# A nanobody against single-strand DNA-binding protein from Rhodothermus profundi

The nanobody covers a surface built largely from beta strands, where an arginine and a glutamate lie near an exposed tryptophan and leucine. This surface belongs to our target, the single-strand DNA-binding protein of Rhodothermus profundi. All structures and binding outcomes here are computed predictions, not measurements.

Target sequence: MGQEHLQRTVNQVILLGRLAVLPERMSEEKGLPVCRMQLVTEEWTHDAAGALTTRTEHHVLQAEGALADFCLQRLVPGQQLYIEGVLRRNEQAAHGQPWPVVVHVQKLLVASWKTDIEAEDREPQ

Starting nanobody: EVQLVESGGGLVQAGESLRLSCAASGSIYGIFSTGWYRQPPGKQREGVAAIPGGDDKLYAESVKGRFAISKANAKNTVYLQMNSLRPEDTAVYYCKVSKAAGSYWGQGTQVTVSS

Predicted structure:
Amino acid sequence: MGQEHLQRTVNQVILLGRLAVLPERMSEEKGLPVCRMQLVTEEWTHDAAGALTTRTEHHVLQAEGALADFCLQRLVPGQQLYIEGVLRRNEQAAHGQPWPVVVHVQKLLVASWKTDIEAEDREPQ
Amino acid sequence: EVQLVESGGGLVQAGESLRLSCAASGSIYGIFSTGWYRQPPGKQREGVAAIPGGDDKLYAESVKGRFAISKANAKNTVYLQMNSLRPEDTAVYYCKVSKAAGSYWGQGTQVTVSS
Repeated sequence: MGQEHLQRTVNQVILLGRLAVLPERMSEEKGLPVCRMQLVTEEWTHDAAGALTTRTEHHVLQAEGALADFCLQRLVPGQQLYIEGVLRRNEQAAHGQPWPVVVHVQKLLVASWKTDIEAEDREPQ
Repeated sequence: EVQLVESGGGLVQAGESLRLSCAASGSIYGIFSTGWYRQPPGKQREGVAAIPGGDDKLYAESVKGRFAISKANAKNTVYLQMNSLRPEDTAVYYCKVSKAAGSYWGQGTQVTVSS
């Protein structure tokens, strides 16, 4: 709809999480590369009895253009990512289907940190 | 396909200490959080202590000040030091690790604290 054009509103998402799977190349839009990613966030809280609980959320991200190329070339599962973006309806979902919402990525930073348990080094080239 | 092997459980008297170990092997690259859970008799499994990432350590309220979680990255091992044990600490203790794609559990080790 064009109502945002006439009035300033806020649509912002900030995430810090980990890449679950390799970025997926999507069909191009207007000649621009497009990639889709899954980001996992893990939230720790105490329940009413004081025990630890966790909540895991999966977020679908979409990047376009040079950022999509970077993600496809450089990102691997397990990397921590800082994301700024906006919520968008996935227009490639079938009309009338449940409305999958994606985070359209505007800014992506790769955070480097060691895992809590070191792994055997088998990073693909 | 991470394998977790827990050890260190047993029978002890109230007030004594135990140290649990959890050794990880297999496809361990990308593990970013680890934790200890327990299932008391007749109750649901509950979180006890965790390293959710980096050097942060979290504890259930009932164990703060008595239990300490730590890790030895060179050995791919996580520990739970349990001091001042109480009969209510009696449970099967489980190790859990998380990768971005999912999590893995050990088979559990029994801790029994007699009064």

Residues are numbered sequentially along each chain, not by an antibody scheme. In the binder's first complementarity-determining region (CDR1), Phe32 rests against target Arg18, Glu42 and Trp113. Binder Ser33 and CDR3 residue Ser98 hydrogen-bond to that same glutamate. In CDR2, Ala50, Pro52 and Leu58 gather around target Trp44. Binder Gly47, Tyr59 and Glu61 use their backbones to hydrogen-bond with target Leu52, His46 and Gly50, respectively, and framework Lys71 forms a salt bridge with target Asp116.

Each candidate is made from, and compared with, the current lead, initially this starting nanobody.

## 1. Ser33Tyr

Ser33Tyr is predicted to be strongly deleterious. The small CDR1 serine hydrogen-bonds to target Glu42, whereas the tyrosine candidate cannot be placed reliably on the target. Tyrosine also has a hydroxyl, but carries it beyond a bulky ring, probably too far out to make the same bond.

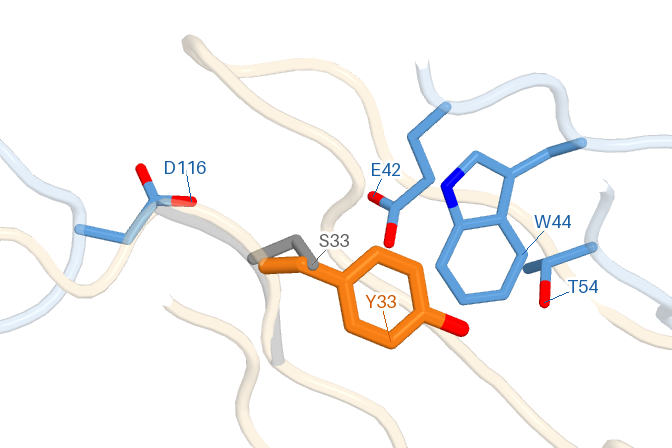
Ser33Tyr laid onto the earlier design's pose near target Glu42 and Trp44, with the old side chain gray, the new one orange and target residues blue. The close-ups each come from a single predicted structure, whose polar contacts are dashed; only those that persist from model to model count as bonds in the text.

## 2. Phe32Asp

With Phe32Asp, predicted binding is much weaker. Phenylalanine lies against target Arg18, Glu42 and Trp113, while aspartate yields no dependable binding mode. A carboxylate might seem a good partner for the arginine, but it plausibly sacrifices nonpolar contact and repels the glutamate.

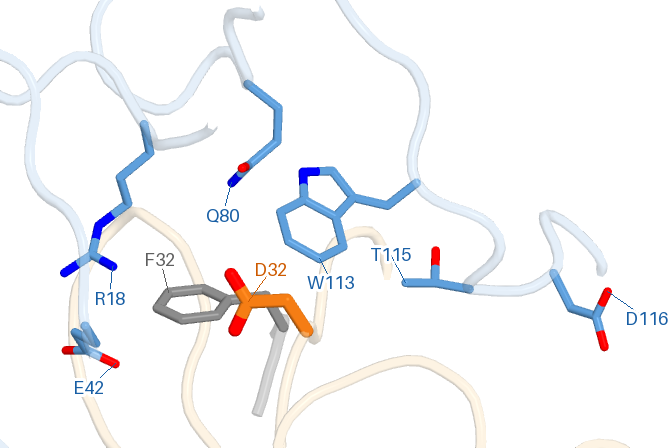
Phe32Asp beside target Arg18, Glu42 and Trp113.

## 3. Ile28Pro/Ala101Tyr

The Ile28Pro/Ala101Tyr candidate underperforms in silico. In CDR1, proline gives up isoleucine's faint contact with target Ile117. In CDR3, tyrosine trades alanine's light touch on target Ala20 for a hydrogen bond to Gln38. The binder shifts, bringing its Phe32 against target Val40 but breaking the bond from its Ser98 to target Glu42. That loss may outweigh the gains, though neither edit can be blamed alone.

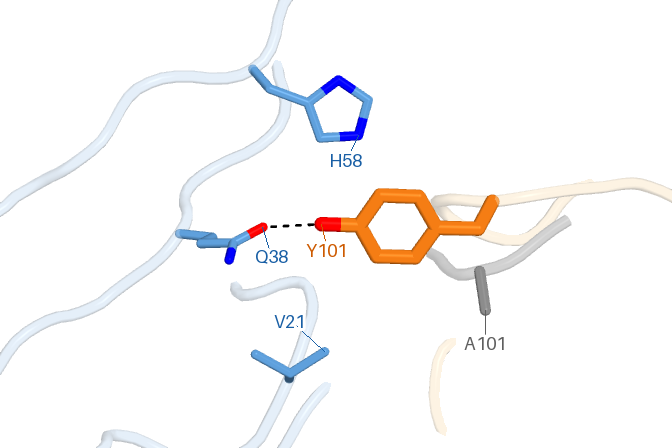
Ala101Tyr near target Val21, Gln38 and His58, with the old binder laid onto the new pose.

## 4. Ala50Trp

Ala50Trp sharply reduces predicted binding. The methyl group of this CDR2 alanine sits against target Trp44, and with tryptophan no convincing complex emerges. Aromatic rings can stack favorably when they have room, but this site probably cannot hold another indole.

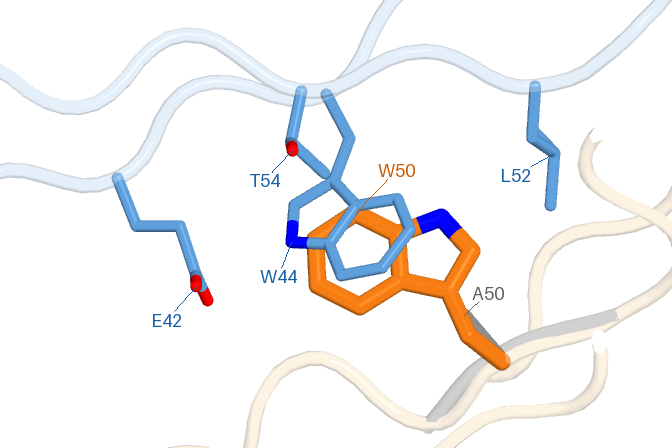
Ala50Trp laid onto the earlier design's pose, near target Trp44 and Leu52.

## 5. Phe32Pro

The modelled interface deteriorates badly with Phe32Pro. The ring that meets target Arg18, Glu42 and Trp113 is gone, and the binder's placement becomes uncertain. Proline is nonpolar, but it likely lacks the reach needed here and may also distort the CDR1 backbone.

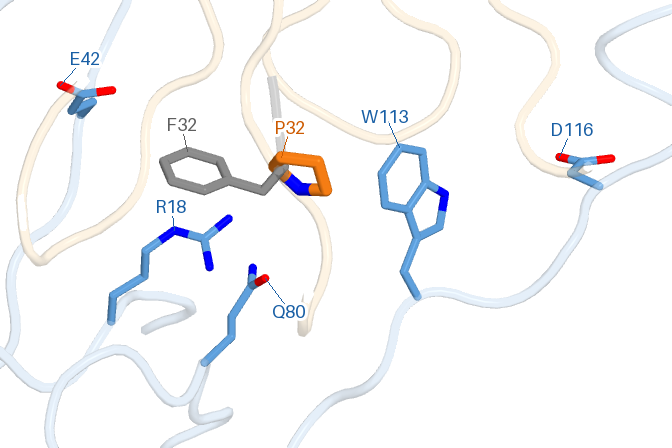
Phe32Pro with target Arg18, Glu42 and Trp113.

## 6. Tyr29Asp

Tyr29Asp is predicted to be neutral. This CDR1 tyrosine only grazes target Glu120 and Glu123, and aspartate finds no lasting partner as the binder shifts. In this arrangement there seems to be little contact to lose. The edit is not carried forward.

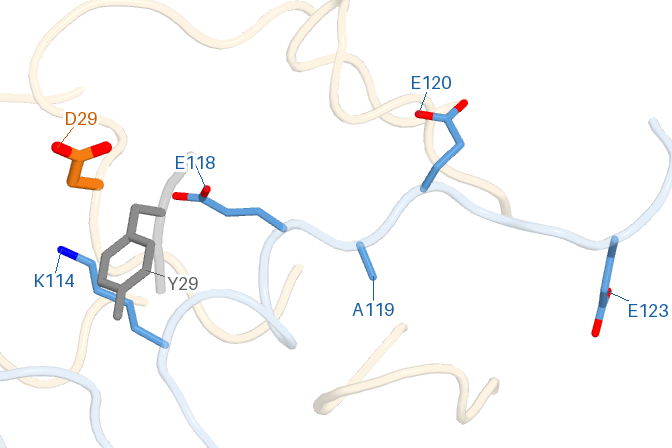
Tyr29Asp near target Lys114, Glu120 and Glu123.

## 7. Phe32Asn

Predicted binding is far weaker with Phe32Asn. In place of phenylalanine's contacts with target Arg18, Glu42 and Trp113, there is no trustworthy docked arrangement. Asparagine is roughly an uncharged aspartate, so repulsion alone cannot explain the pattern at this position. Loss of a sizeable nonpolar side chain is the likelier common cause.

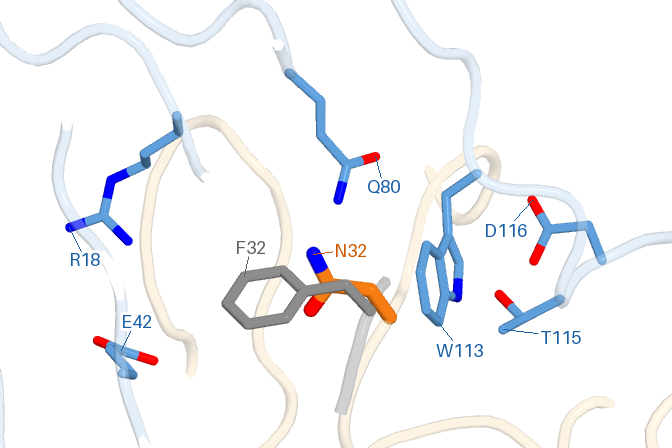
Phe32Asn alongside target Arg18, Glu42 and Trp113.

## 8. Ile28Asn

Predicted binding is stronger with Ile28Asn. The residue itself merely swaps a glancing contact with target Ile117 for one with Asp116. The binder, however, settles differently: its Tyr29 now meets target Gly78, its Phe32 reaches target Val40, and its Ser33 lies against target Trp44. A polar amide may suit the acidic neighborhood better than isoleucine, but the benefit seems mostly indirect. This candidate becomes the current lead.

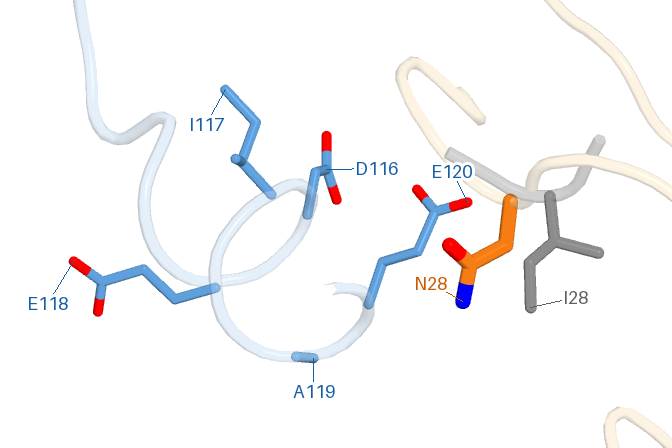
Ile28Asn beside target Asp116, Ile117 and Glu118.

## 9. Ala50Leu/Tyr59Asp

Together, Ala50Leu/Tyr59Asp are predicted to be deleterious. Both CDR2 positions keep their roles: leucine contacts target Trp44 as alanine does, and aspartate preserves the backbone hydrogen bond to target His46. The contacts therefore do not explain the decline. Crowding by leucine and the new charge are both possible causes.

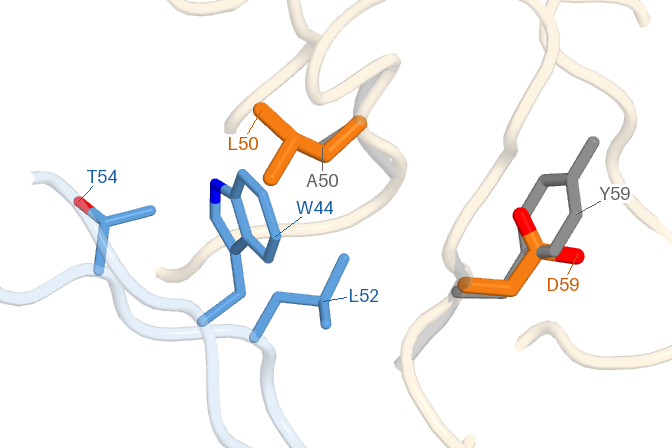
Ala50Leu/Tyr59Asp with target Trp44, Leu52 and Thr54.

## 10. Ser27Arg/Ala100Leu

Ser27Arg/Ala100Leu underperforms the current lead in silico by a wide margin. Binder position 27 has no persistent target contact before or after. In CDR3, Ala100 nestles against target Arg18, Ala20 and Val40, whereas leucine lies against Pro77 and Gly78 instead. The binder moves, separating its Tyr29 from target Gly78 and its Ser33 from target Trp44. Leucine may be too large for alanine's niche, although its effect is not isolated.

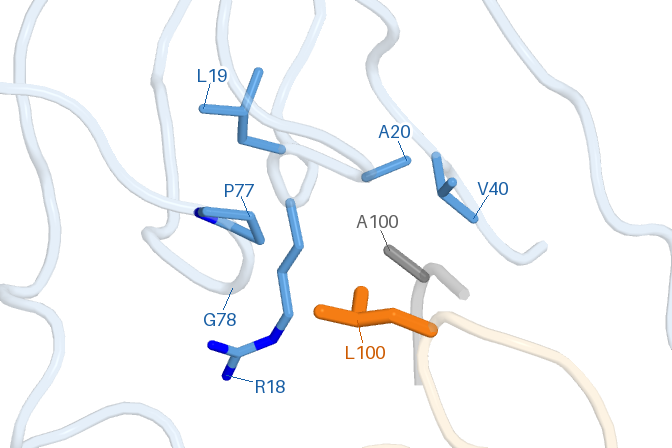
Ala100Leu among target Arg18, Ala20, Val40, Pro77 and Gly78.

## 11. Leu58Glu

Leu58Glu reduces predicted binding. This CDR2 leucine spans target Trp44 and Leu52, while glutamate keeps only the contact with Leu52. Its methylene groups can supply some nonpolar surface, but its charged tip is presumably a poor match for this hydrophobic patch.

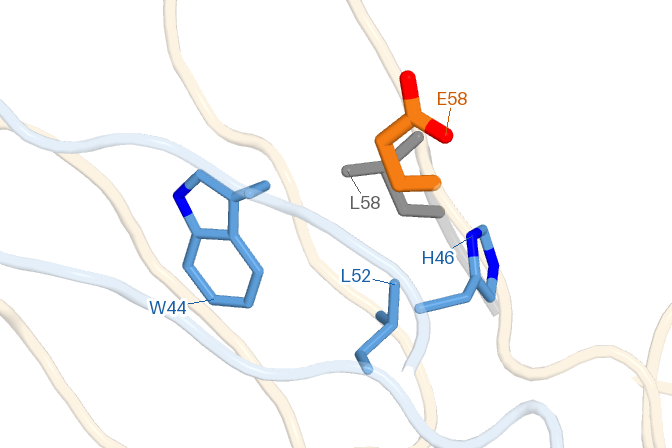
Leu58Glu near target Trp44, His46 and Leu52.

## 12. Phe32Tyr

Phe32Tyr is predicted to be highly deleterious. Tyrosine touches target Arg18, Val40 and Glu42, just as phenylalanine does in the current lead, but the binder is displaced. Its Tyr29 leaves target Gly78, its Ser33 leaves target Trp44, and its Ser98 loses the hydrogen bond to target Glu42. Accommodating the added hydroxyl apparently costs contacts elsewhere in the interface.

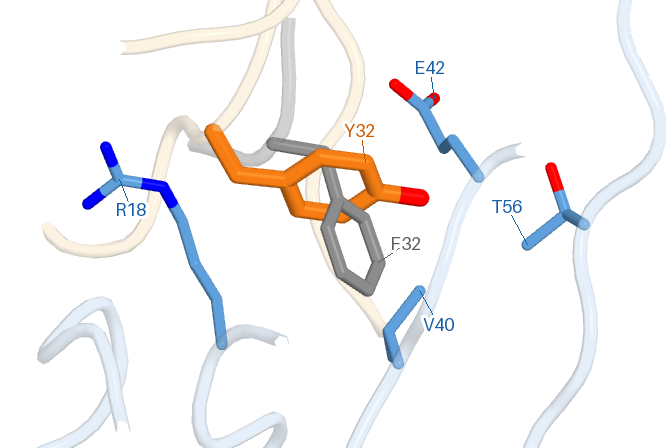
Phe32Tyr near target Arg18, Val40 and Glu42, with the old binder laid onto the new pose.

## 13. Pro52Val

The modelled interface improves with Pro52Val. Both proline and valine lean on target Trp44 from CDR2, so no new partner accounts for the gain. Branched valine may fit the indole better, or removing proline's ring may relax the backbone. The edit joins Ile28Asn in the current lead.

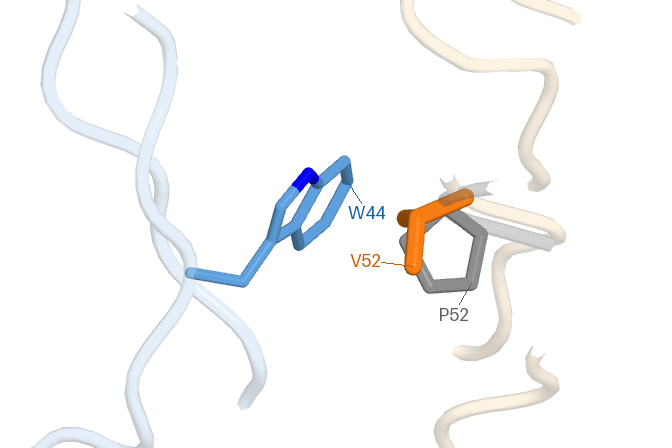
Pro52Val beside target Trp44.

## 14. Tyr29Ser/Ala100Gly

With Tyr29Ser/Ala100Gly, predicted binding is greatly reduced. Tyrosine lies against target Gly78 and Asp116, while serine only brushes Pro77. Alanine's close fit with target Arg18, Ala20 and Val40 gives way to glycine's faint contacts with Ala20, Val40 and His58. Binder Ile31 also loses a backbone hydrogen bond to target Arg18, and binder Ser33 parts from target Trp44. Both edits remove packing surface, so either could be responsible.

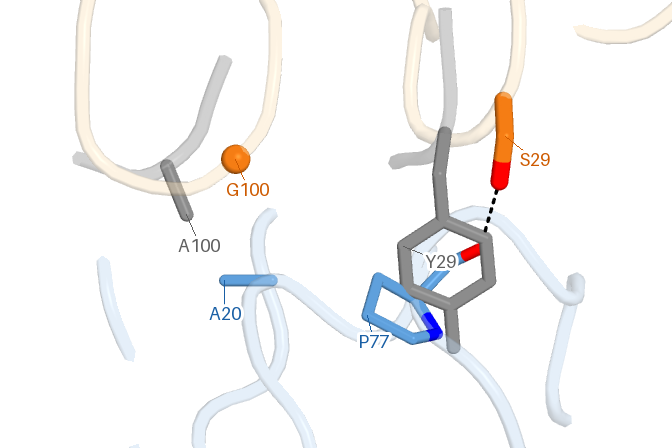
Tyr29Ser/Ala100Gly near target Ala20 and Pro77, with the old binder laid onto the new pose.

## 15. Gly30Gln

Gly30Gln makes the modelled interface deteriorate markedly. This CDR1 glycine lightly touches target Arg18, Gly78 and Asp116. Glutamine makes fuller contact with target Pro77 and Gly78, but the binder shifts and its Ile31 loses the backbone hydrogen bond to target Arg18. Glycine's small size or flexibility may be what lets the loop make that bond.

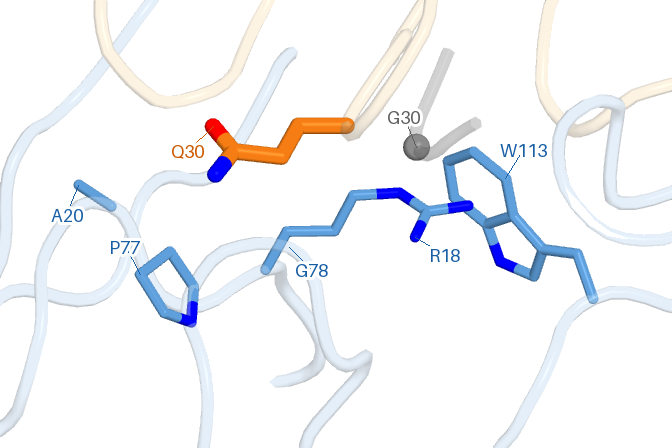
Gly30Gln with target Arg18, Pro77 and Gly78.

## 16. Leu58Asp

Leu58Asp leaves predicted binding much weaker. Like glutamate earlier, aspartate stays against target Leu52 but loses leucine's contact with target Trp44. Its shorter chain offers even less nonpolar surface, which may explain the larger penalty, though the two edits are made on different leads.

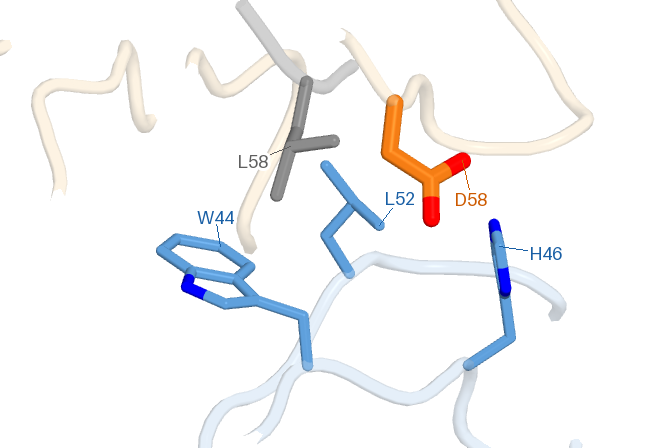
Leu58Asp beside target Trp44, His46 and Leu52.

## 17. Phe32Glu

The Phe32Glu candidate underperforms severely in silico. Phenylalanine fits against target Arg18, Val40 and Glu42, while glutamate leaves the complex poorly defined. Extra length relative to aspartate brings no rescue, probably because a negative charge still faces a valine and another carboxylate.

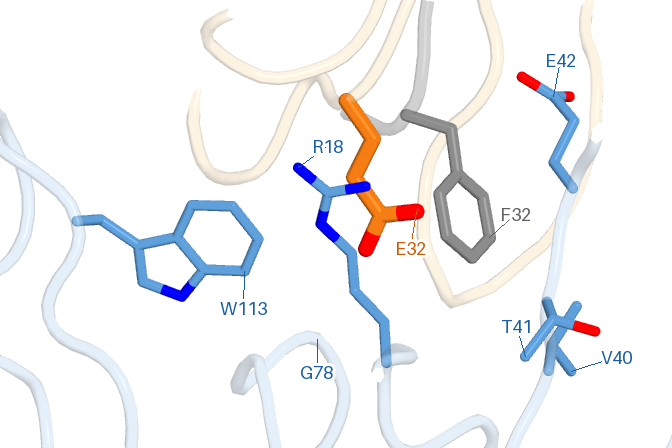
Phe32Glu laid onto the earlier design's pose, near target Arg18, Val40 and Glu42.

## 18. Phe32Gly

For Phe32Gly, the prediction is strongly deleterious. No side chain remains to meet target Arg18, Val40 and Glu42, and the binder has no reliable placement. Glycine adds neither bulk nor charge, which suggests that this site needs filling, although a looser loop could also contribute.

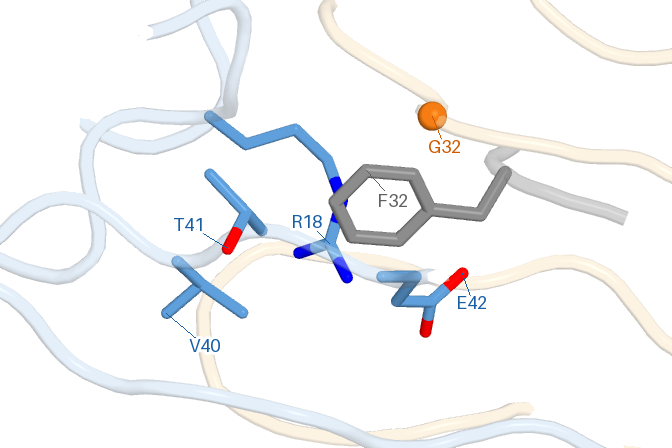
Phe32Gly laid onto the earlier design's pose, beside target Arg18, Val40 and Glu42.

## 19. Tyr29Trp/Phe32Met

Tyr29Trp/Phe32Met outperforms the current lead in silico. Where tyrosine contacts target Gly78 and Asp116, tryptophan lies over Gly78 and Gln79 and hydrogen-bonds to the backbone of Pro77. An indole suits such a site, offering a broad face and an NH donor. Methionine retains phenylalanine's contacts with target Arg18, Val40 and Glu42, plausibly because it is long, flexible and nonpolar. The new contacts arise at binder position 29, but neither edit is tested alone, so the gain belongs to the pair. Both are carried forward.

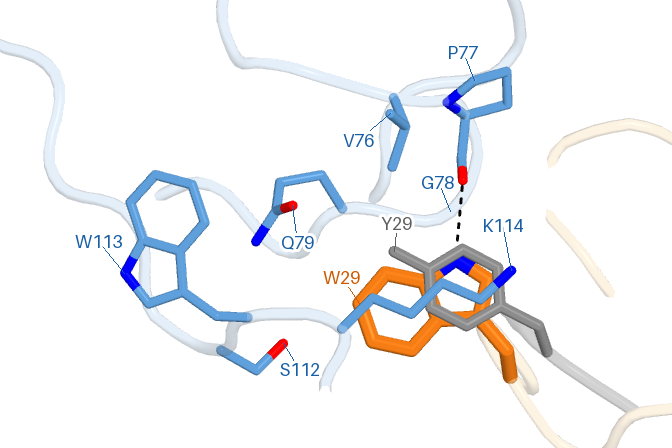
Tyr29Trp with target Pro77, Gly78 and Gln79.

## The final design

The best design overall is Ile28Asn/Tyr29Trp/Phe32Met/Pro52Val, with much stronger predicted binding than the starting nanobody.

Final sequence: EVQLVESGGGLVQAGESLRLSCAASGSNWGIMSTGWYRQPPGKQREGVAAIVGGDDKLYAESVKGRFAISKANAKNTVYLQMNSLRPEDTAVYYCKVSKAAGSYWGQGTQVTVSS

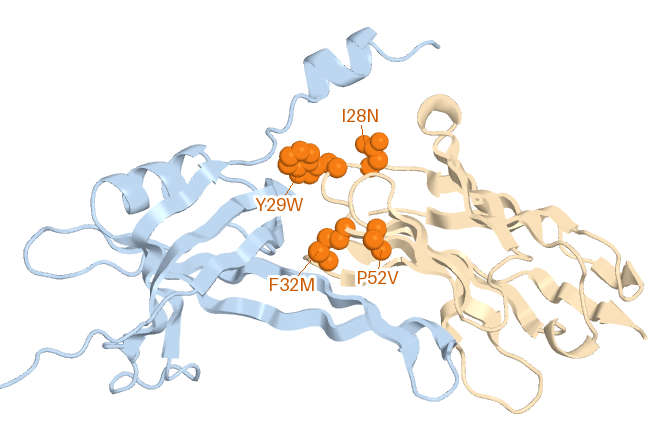
The whole final complex, with the target pale blue, the binder pale orange and side chains that differ from the start as orange spheres.

## What this target wants from a binder

Around target Arg18, Val40 and Glu42, the predictions favor a sizeable nonpolar side chain at binder position 32, despite the nearby charges: phenylalanine, or methionine as seen alongside Trp29. They also favor keeping the binder's small residues here, with Ser33 and Ser98 hydrogen-bonding to the glutamate, Ala100 in its niche and Gly30 in the loop.

Around target Trp44, they favor modest aliphatic side chains: binder Ala50, Val52 and Leu58. Alongside, binder Gly47, Tyr59 and Glu61 supply backbone hydrogen bonds, and binder Ala60 rests on target Ala51. Toward target Pro77, Gly78 and Gln79, the favored design presents an aromatic residue at position 29, with the neighboring Asn28 apparently helping indirectly.

The predictions argue against charged, polar or short residues at binder position 32, and even against tyrosine there. They also disfavor acids at 58 and bulky replacements at 30, 33 and 50. Resizing Ala100 looks unfavorable too, though that evidence comes only from paired edits. Overall, they favor adding contact while preserving the hydrogen bonds to target Arg18 and Glu42 and the packing around target Trp44.